The target was the acyl carrier protein from Vibrio.

Target sequence: MDTKSTLLVILHHANEVTDHHLEGTFKLMKNAVQRVSSEEIDWHLMNGLSDEDILLLLLLHDTDLSVQYRPSHIEEMVRFIVELGNSYQLGPKTYTLH

Starting antibody Fv, numbered sequentially along each chain: VH: QVQLVQSGAEVKKPGSSVKVSCKASGYNILDNLTHWVRQAPGQGLEWMGVILLLFNKKDYNQRFKGRVTITADESTSTAYMELSSLRSEDTAVYYCARSTVVSPQFDYWGQGTLVTVSS VL: DIVMTQTPLSLSVTPGQPASISCRSSRSLVYSNGNSLLHWYLQKPGQSPQLLIYKASDQFIGVPDRFSGSGSGTDFTLKISRVEAEDVGVYYCSQSMEHPLTFGQGTKLEIK

Every structure and binding effect described here was predicted by computation, not measured.

The first candidate combined heavy V102H and P104H in CDR-H3. Heavy Val102 had packed against target Glu39 and His61 and shared a backbone hydrogen bond with target Glu40, on which heavy Pro104 rested. Predicted affinity was about the same, and the starting design remained the current lead. Heavy His102 added a contact with target Leu58 but lacked the backbone bond, while heavy His104 touched both Glu40 and Asp42 of the target. The gains and losses may have offset each other.

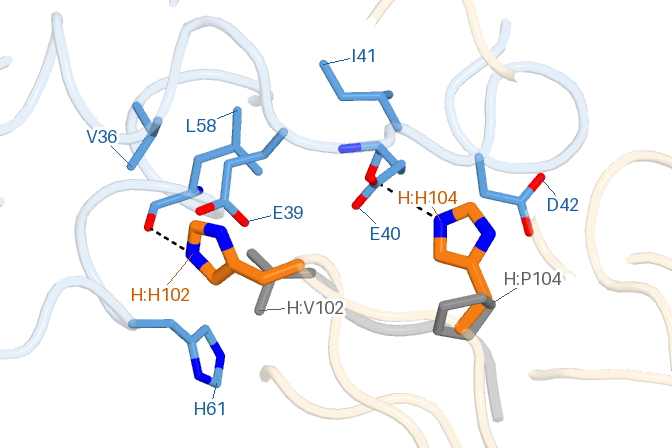
Heavy V102H and P104H near target Glu39, Glu40, Asp42, Leu58 and His61, with old side chains gray, new ones orange and target residues blue. Only one of the repeated predictions is pictured each time, with dashes for its possible hydrogen bonds; only those that persist from model to model count as bonds in the text.

Heavy V101I lengthened a CDR-H3 valine that lay against target Met46, Leu57 and His61. The calculation disfavored it. The complex could not be modelled reliably, so no contacts were available to explain why one extra methyl group was costly in this background.

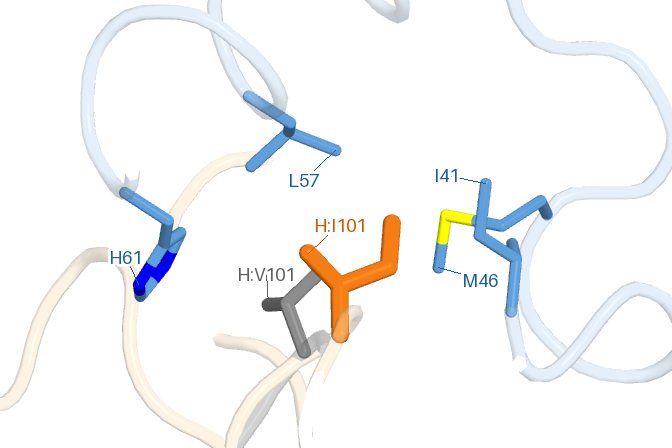
Heavy V101I with target Ile41, Met46, Leu57 and His61.

In CDR-H1, heavy D31N replaced an aspartate that touched target Leu60 and hydrogen-bonded through its backbone to target His61. Predicted affinity rose, and this candidate became the current lead. The asparagine kept the Leu60 contact without that hydrogen bond, and heavy Thr100 now met target His61. A neutral amide of similar size probably sat more comfortably than a carboxylate beside a leucine on an acidic target.

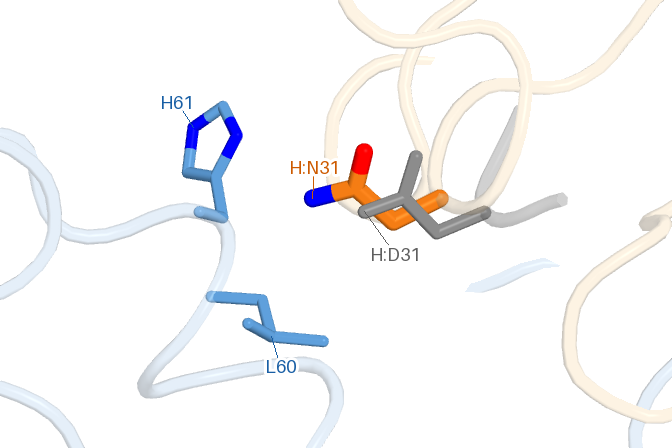
Heavy D31N beside target Leu60 and His61.

Light N33S shortened a CDR-L1 asparagine that both packed against and hydrogen-bonded to target Glu40. The mutation was computed to be unfavorable. Serine touched target Glu39 instead and made neither contact with Glu40, likely because its hydroxyl could not reach as far as the amide had.

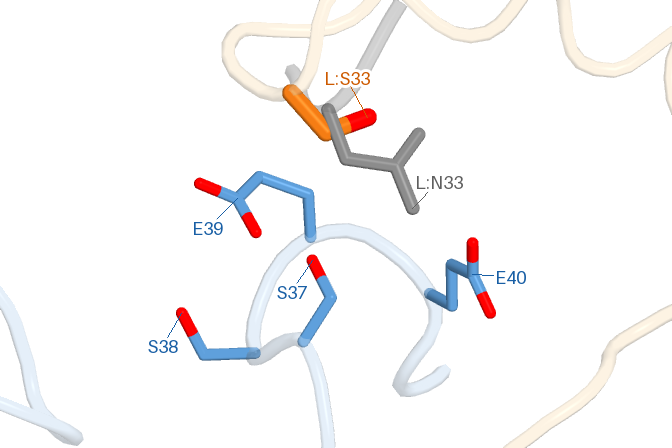
Light N33S near target Ser37, Glu39 and Glu40.

Next, heavy S103G removed the side chain of a CDR-H3 serine that only grazed target Glu40. Predicted affinity was lower than for the current lead. Glycine made the same marginal contact, but neighboring heavy Val102 lost its backbone hydrogen bond with Glu40. Glycine gives a backbone more freedom, which may have loosened this version of the loop.

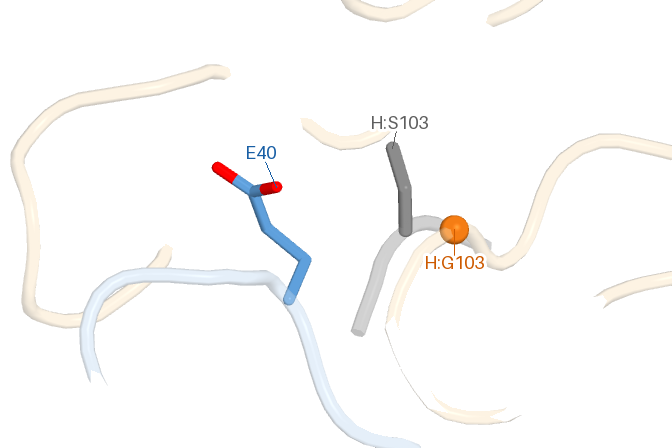
Heavy S103G next to target Glu40.

Heavy V101I and light N33S were then tried together. In the current lead, the valine contacted target Met46 and Leu57, and the asparagine held target Glu40 by packing and a hydrogen bond. Predicted affinity fell sharply. No dependable bound structure emerged, leaving the structural cause unknown, although the result agreed with the earlier behavior of each mutation alone.

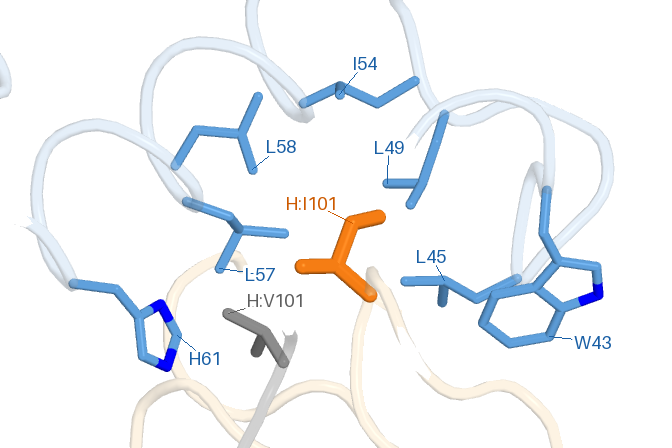
Heavy V101I with target Trp43, Leu45, Leu57 and His61.

Another candidate paired heavy P104L with light Y31V. The proline had rested on target Glu40, while the CDR-L1 tyrosine had packed against target Glu40 and Trp43 and hydrogen-bonded to Trp43 and the backbone of target Ile41. The calculation favored the pair, and both were carried forward. Heavy Leu104 now lay against target Asp42, and light Val31 against target Glu39. The backbone bond from heavy Val102 to target Glu40 gave way to two others, from heavy Val101 to target Asp42 and from heavy Ser103 to target Glu40. Removing a rigid proline and a bulky ring may have let CDR-H3 settle differently along this target loop, though neither mutation could be credited alone.

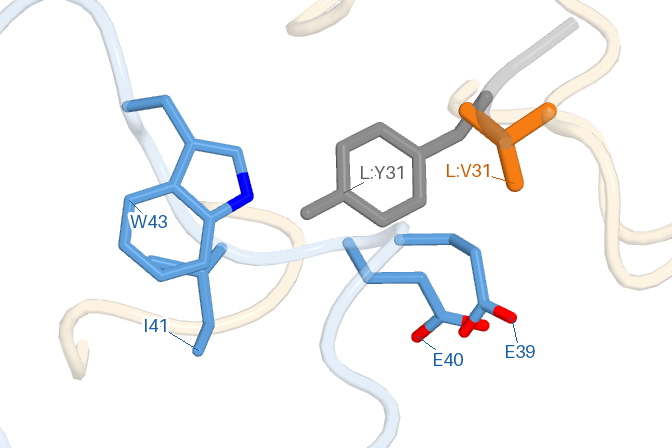
Light Y31V near target Glu39, Glu40, Ile41 and Trp43.

In CDR-H2, heavy L54Y and F55L changed a leucine that brushed target Leu57 and Leu60 and a phenylalanine that lay on target Leu49 and Asp53. This candidate was computed to be strongly unfavorable. Heavy Tyr54 hydrogen-bonded to target Asp53 and touched target Leu56, but heavy Leu55 kept only the Leu49 contact, and heavy Leu52 parted from target Met46. The new contacts apparently did not make up for disturbed hydrophobic packing.

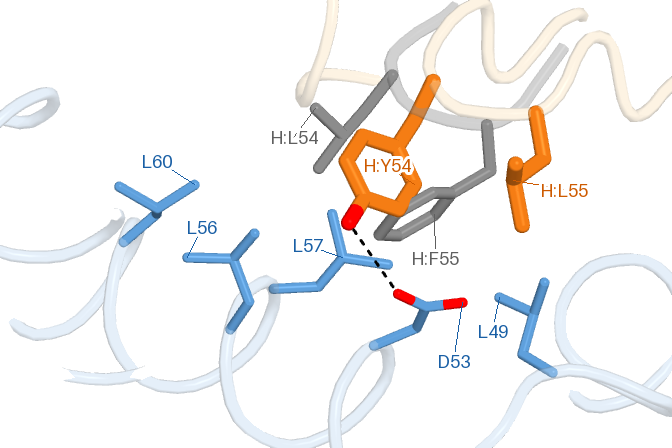
Heavy L54Y and F55L with target Leu49, Asp53, Leu56, Leu57 and Leu60.

Heavy F55Y came with light L37N, altering the phenylalanine on target Leu49 and Asp53 and a CDR-L1 leucine on target Glu40. Predicted affinity fell. The tyrosine kept the ring's contacts, reached target Leu57 and hydrogen-bonded to the Asp53 backbone. Light Asn37 traded the Glu40 contact for a hydrogen bond to the backbone of target Glu39, and CDR-H3 lost both backbone bonds to that loop. The cost plausibly arose around the loop, but the two mutations were not separated.

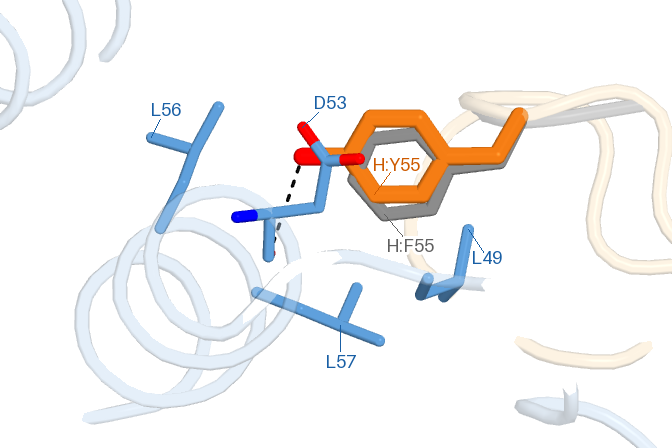
Heavy F55Y beside target Leu49, Asp53, Leu56 and Leu57.

Heavy L53P put proline at a CDR-H2 position that had no consistent contact with the target. The mutation was computed to be roughly neutral and was not kept. Proline did not engage the target either, which suggested that this side chain mattered little to the interface.

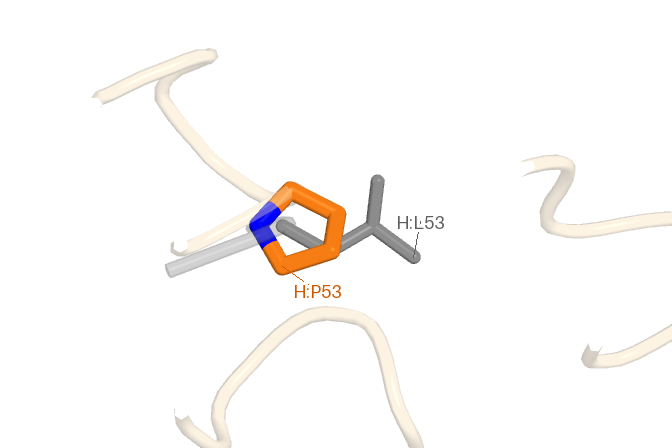
Heavy L53P, with no target residue near enough to be drawn.

In CDR-L3, light L101F enlarged a leucine that likewise lacked a regular partner on the target. Predicted affinity was higher, making this the current lead. The ring only skimmed target Asp42. Heavy Val102 exchanged its contact with target Glu40 for one with target Val36, and the two CDR-H3 backbone bonds to the target disappeared. These contacts did not readily explain the gain, although the larger side chain may have improved packing between the antibody's own loops.

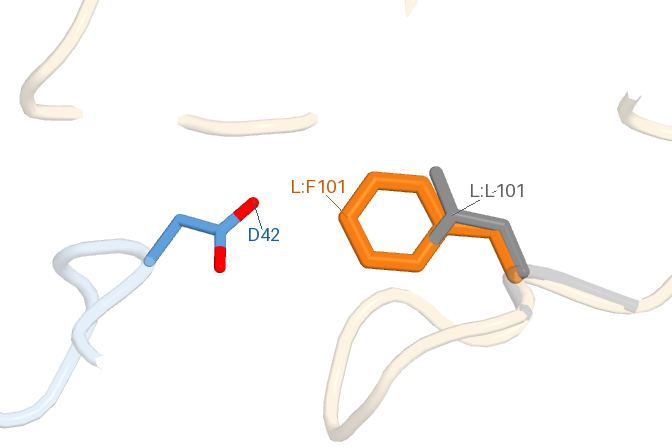
Light L101F near target Asp42.

Heavy L52S placed a small polar residue where a CDR-H2 leucine had packed against target Met46 and Leu57. The calculation strongly disfavored it. Serine made only faint contact with target Leu45 and Met46, the antibody shifted on the target, and heavy Lys57 lost target Leu49. The leucine seemed to anchor the loop on this hydrophobic patch.

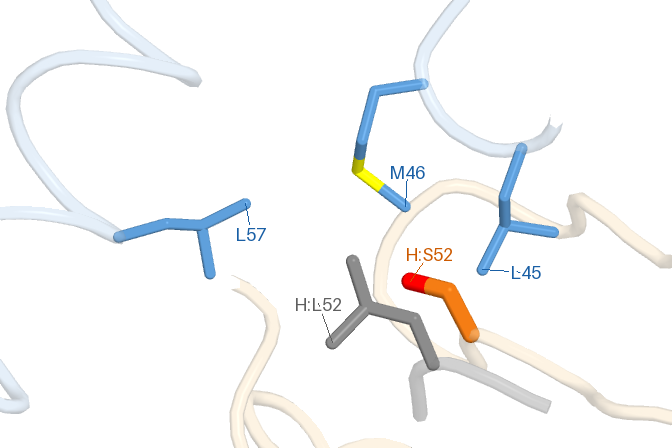
Heavy L52S with target Leu45, Met46 and Leu57.

Heavy V101I and S103G were next combined. In the current lead, the valine touched target Met46 and Leu57, and the serine made no lasting target contact. The pair was computed to be favorable and was carried forward. Heavy Ile101 kept both contacts and added target His61, heavy Gly103 formed a backbone hydrogen bond with target Glu40, and heavy Leu54 reached target Leu56. Each mutation had been disfavored alone, so glycine's flexibility may have helped seat the larger isoleucine. However, the current lead had since acquired other mutations, including the adjacent heavy P104L, and the new background could also have caused the reversal.

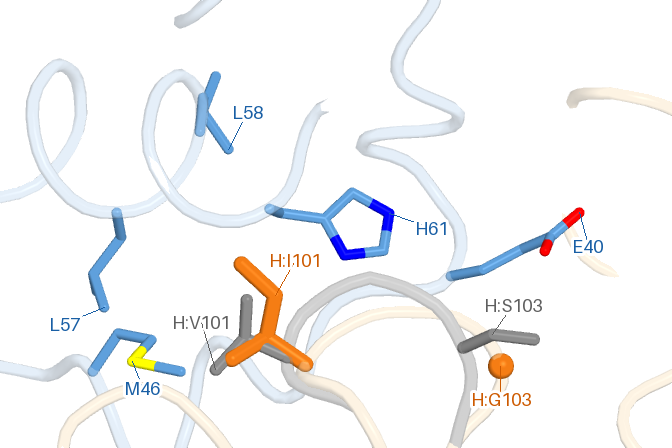
Heavy V101I and S103G with target Glu40, Met46, Leu57 and His61.

Heavy F55Y and light F101Y each added a hydroxyl to a ring. The heavy phenylalanine had covered target Leu49, Asp53 and Leu57, while the light one just reached target Asp42. Predicted affinity hardly moved, and the current lead stayed in place. Heavy Tyr55 retained the packing and hydrogen-bonded to the Asp53 backbone, light Tyr101 hydrogen-bonded to Asp42, and heavy Leu54 lost target Leu56. The new bonds may have done little more than repay the cost of taking polar groups out of water.

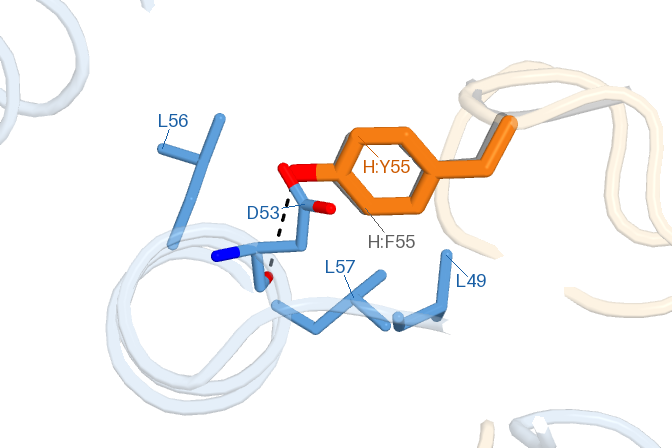
Heavy F55Y near target Leu49, Asp53 and Leu57.

With heavy L52F, an aromatic ring replaced the leucine on target Met46 and Leu57. Predicted affinity was much lower. Phenylalanine touched the same two residues, so the contacts alone gave no explanation. Taken with the serine result, this suggested that the site needed leucine's size and shape as well as its hydrophobicity.

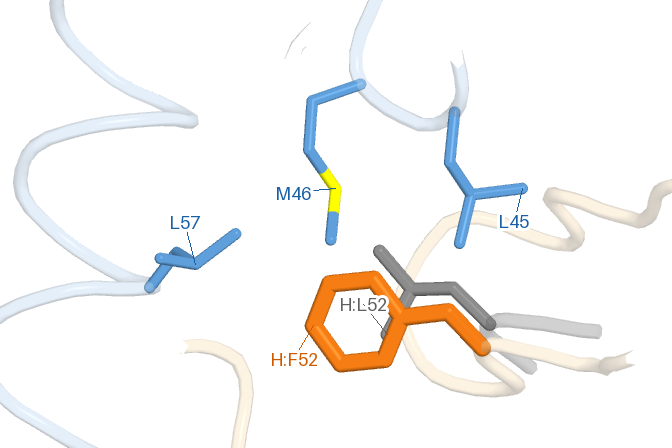
Heavy L52F beside target Leu45, Met46 and Leu57.

Light S32E and N33S changed adjacent CDR-L1 residues. The serine had lightly touched target Glu39, and the asparagine had packed against Glu39 and hydrogen-bonded to target Glu40. This candidate was disfavored by the calculation. Both new residues hydrogen-bonded to Glu39 through their backbones, but the Glu40 bond was gone, and light Glu32 brought its negative charge close to that of target Glu39. Repulsion and the missing bond could both have contributed.

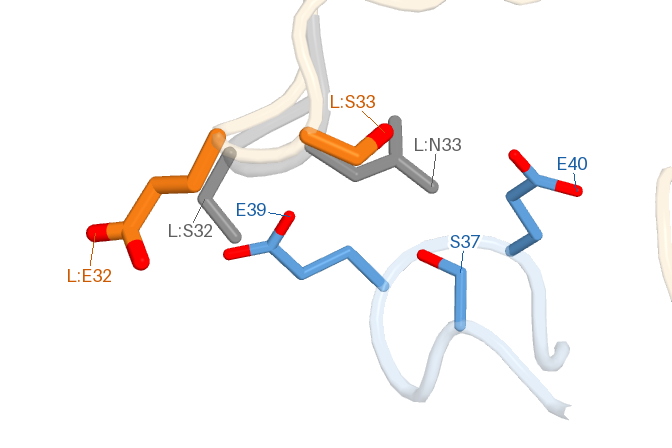
Light S32E and N33S near target Ser37, Glu39 and Glu40.

In CDR-H3, heavy T100Y and I101R replaced a threonine on target His61 and an isoleucine on target Met46, Leu57 and His61. Predicted affinity fell steeply. The tyrosine found no stable partner on the target, the arginine kept only a glancing contact with His61, and heavy Asp59 lost its hydrogen bond to target His44. A long, charged side chain was probably ill suited to the hydrophobic patch, though the tyrosine's bulk may have added to the loss.

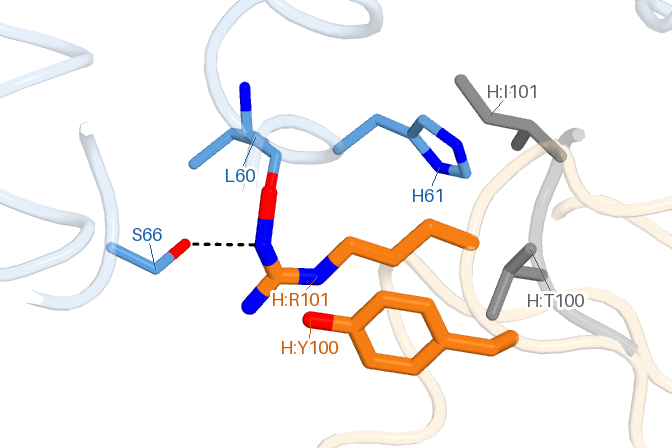
Heavy T100Y and I101R near target Leu60, His61 and Ser66, with the previous binder overlaid on the new pose.

Heavy L52E and F55L changed the leucine on target Met46 and Leu57 and the phenylalanine on target Leu49, Asp53 and Leu57. The combination was computed to be highly unfavorable. Heavy Leu55 kept all three partners, but heavy Glu52 lost Met46, and heavy Thr100 and Val102 came away from target His61. A carboxylate against nonpolar side chains was a likely cause, although a cost from removing the ring could not be excluded.

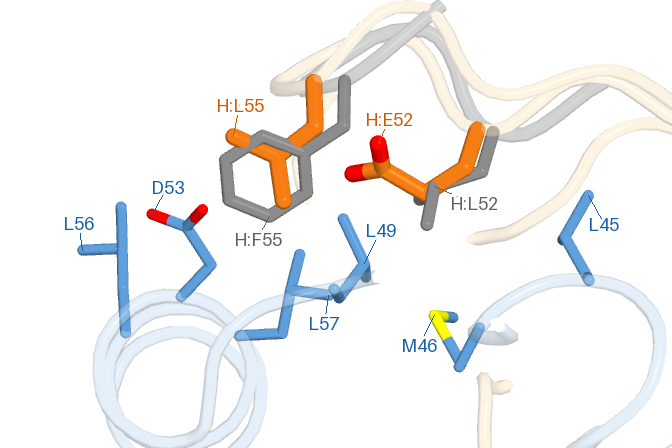
Heavy L52E and F55L with target Met46, Leu49, Asp53 and Leu57.

The best design overall carried heavy D31N, V101I, S103G and P104L with light Y31V and L101F. Its predicted affinity was far higher than that of the starting antibody, and its interface was modelled with confidence.

Final sequence: VH: QVQLVQSGAEVKKPGSSVKVSCKASGYNILNNLTHWVRQAPGQGLEWMGVILLLFNKKDYNQRFKGRVTITADESTSTAYMELSSLRSEDTAVYYCARSTIVGLQFDYWGQGTLVTVSS VL: DIVMTQTPLSLSVTPGQPASISCRSSRSLVVSNGNSLLHWYLQKPGQSPQLLIYKASDQFIGVPDRFSGSGSGTDFTLKISRVEAEDVGVYYCSQSMEHPFTFGQGTKLEIK

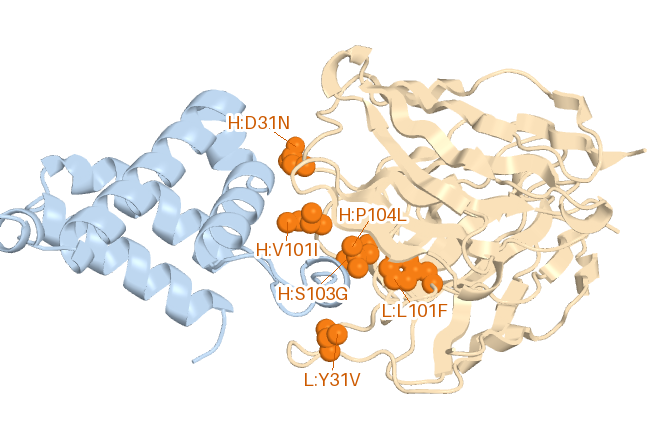
The whole final complex, with the target pale blue, the binder pale orange and the side chains that differ from the start as orange spheres.

Overall, the predictions favored closely fitted nonpolar side chains over target Leu45, Met46, Leu49 and Leu57. Leucine at heavy 52 was the clearest preference, since every candidate that replaced it was strongly disfavored. Around it, the favored design had an aromatic ring at heavy 55, a branched aliphatic residue at heavy 101, and heavy Leu33, Val50 and Lys57 against target Leu45. Neutral asparagine was preferred to aspartate at heavy 31 beside target Leu60, while heavy Thr100, Ile101 and Val102 gathered around target His61.

Along the target's acidic loop from Glu39 to Asp42, the predictions favored keeping hydrogen-bond donors and a complementary charge. Light Asn33, Asn35 and Lys55 held target Glu40, with light Leu37 packed alongside, while light His99 and heavy Leu104 met target Asp42. Phenylalanine was preferred to leucine at nearby light 101. Heavy Leu104 with light Val31, and heavy Ile101 with Gly103, were supported only as pairs in the backgrounds where they were tried. The calculations argued against shortening light Asn33 to serine and, less directly, against placing charge on the hydrophobic patch or an acid beside target Glu39. Extra hydrogen bonds alone did not reliably raise predicted affinity.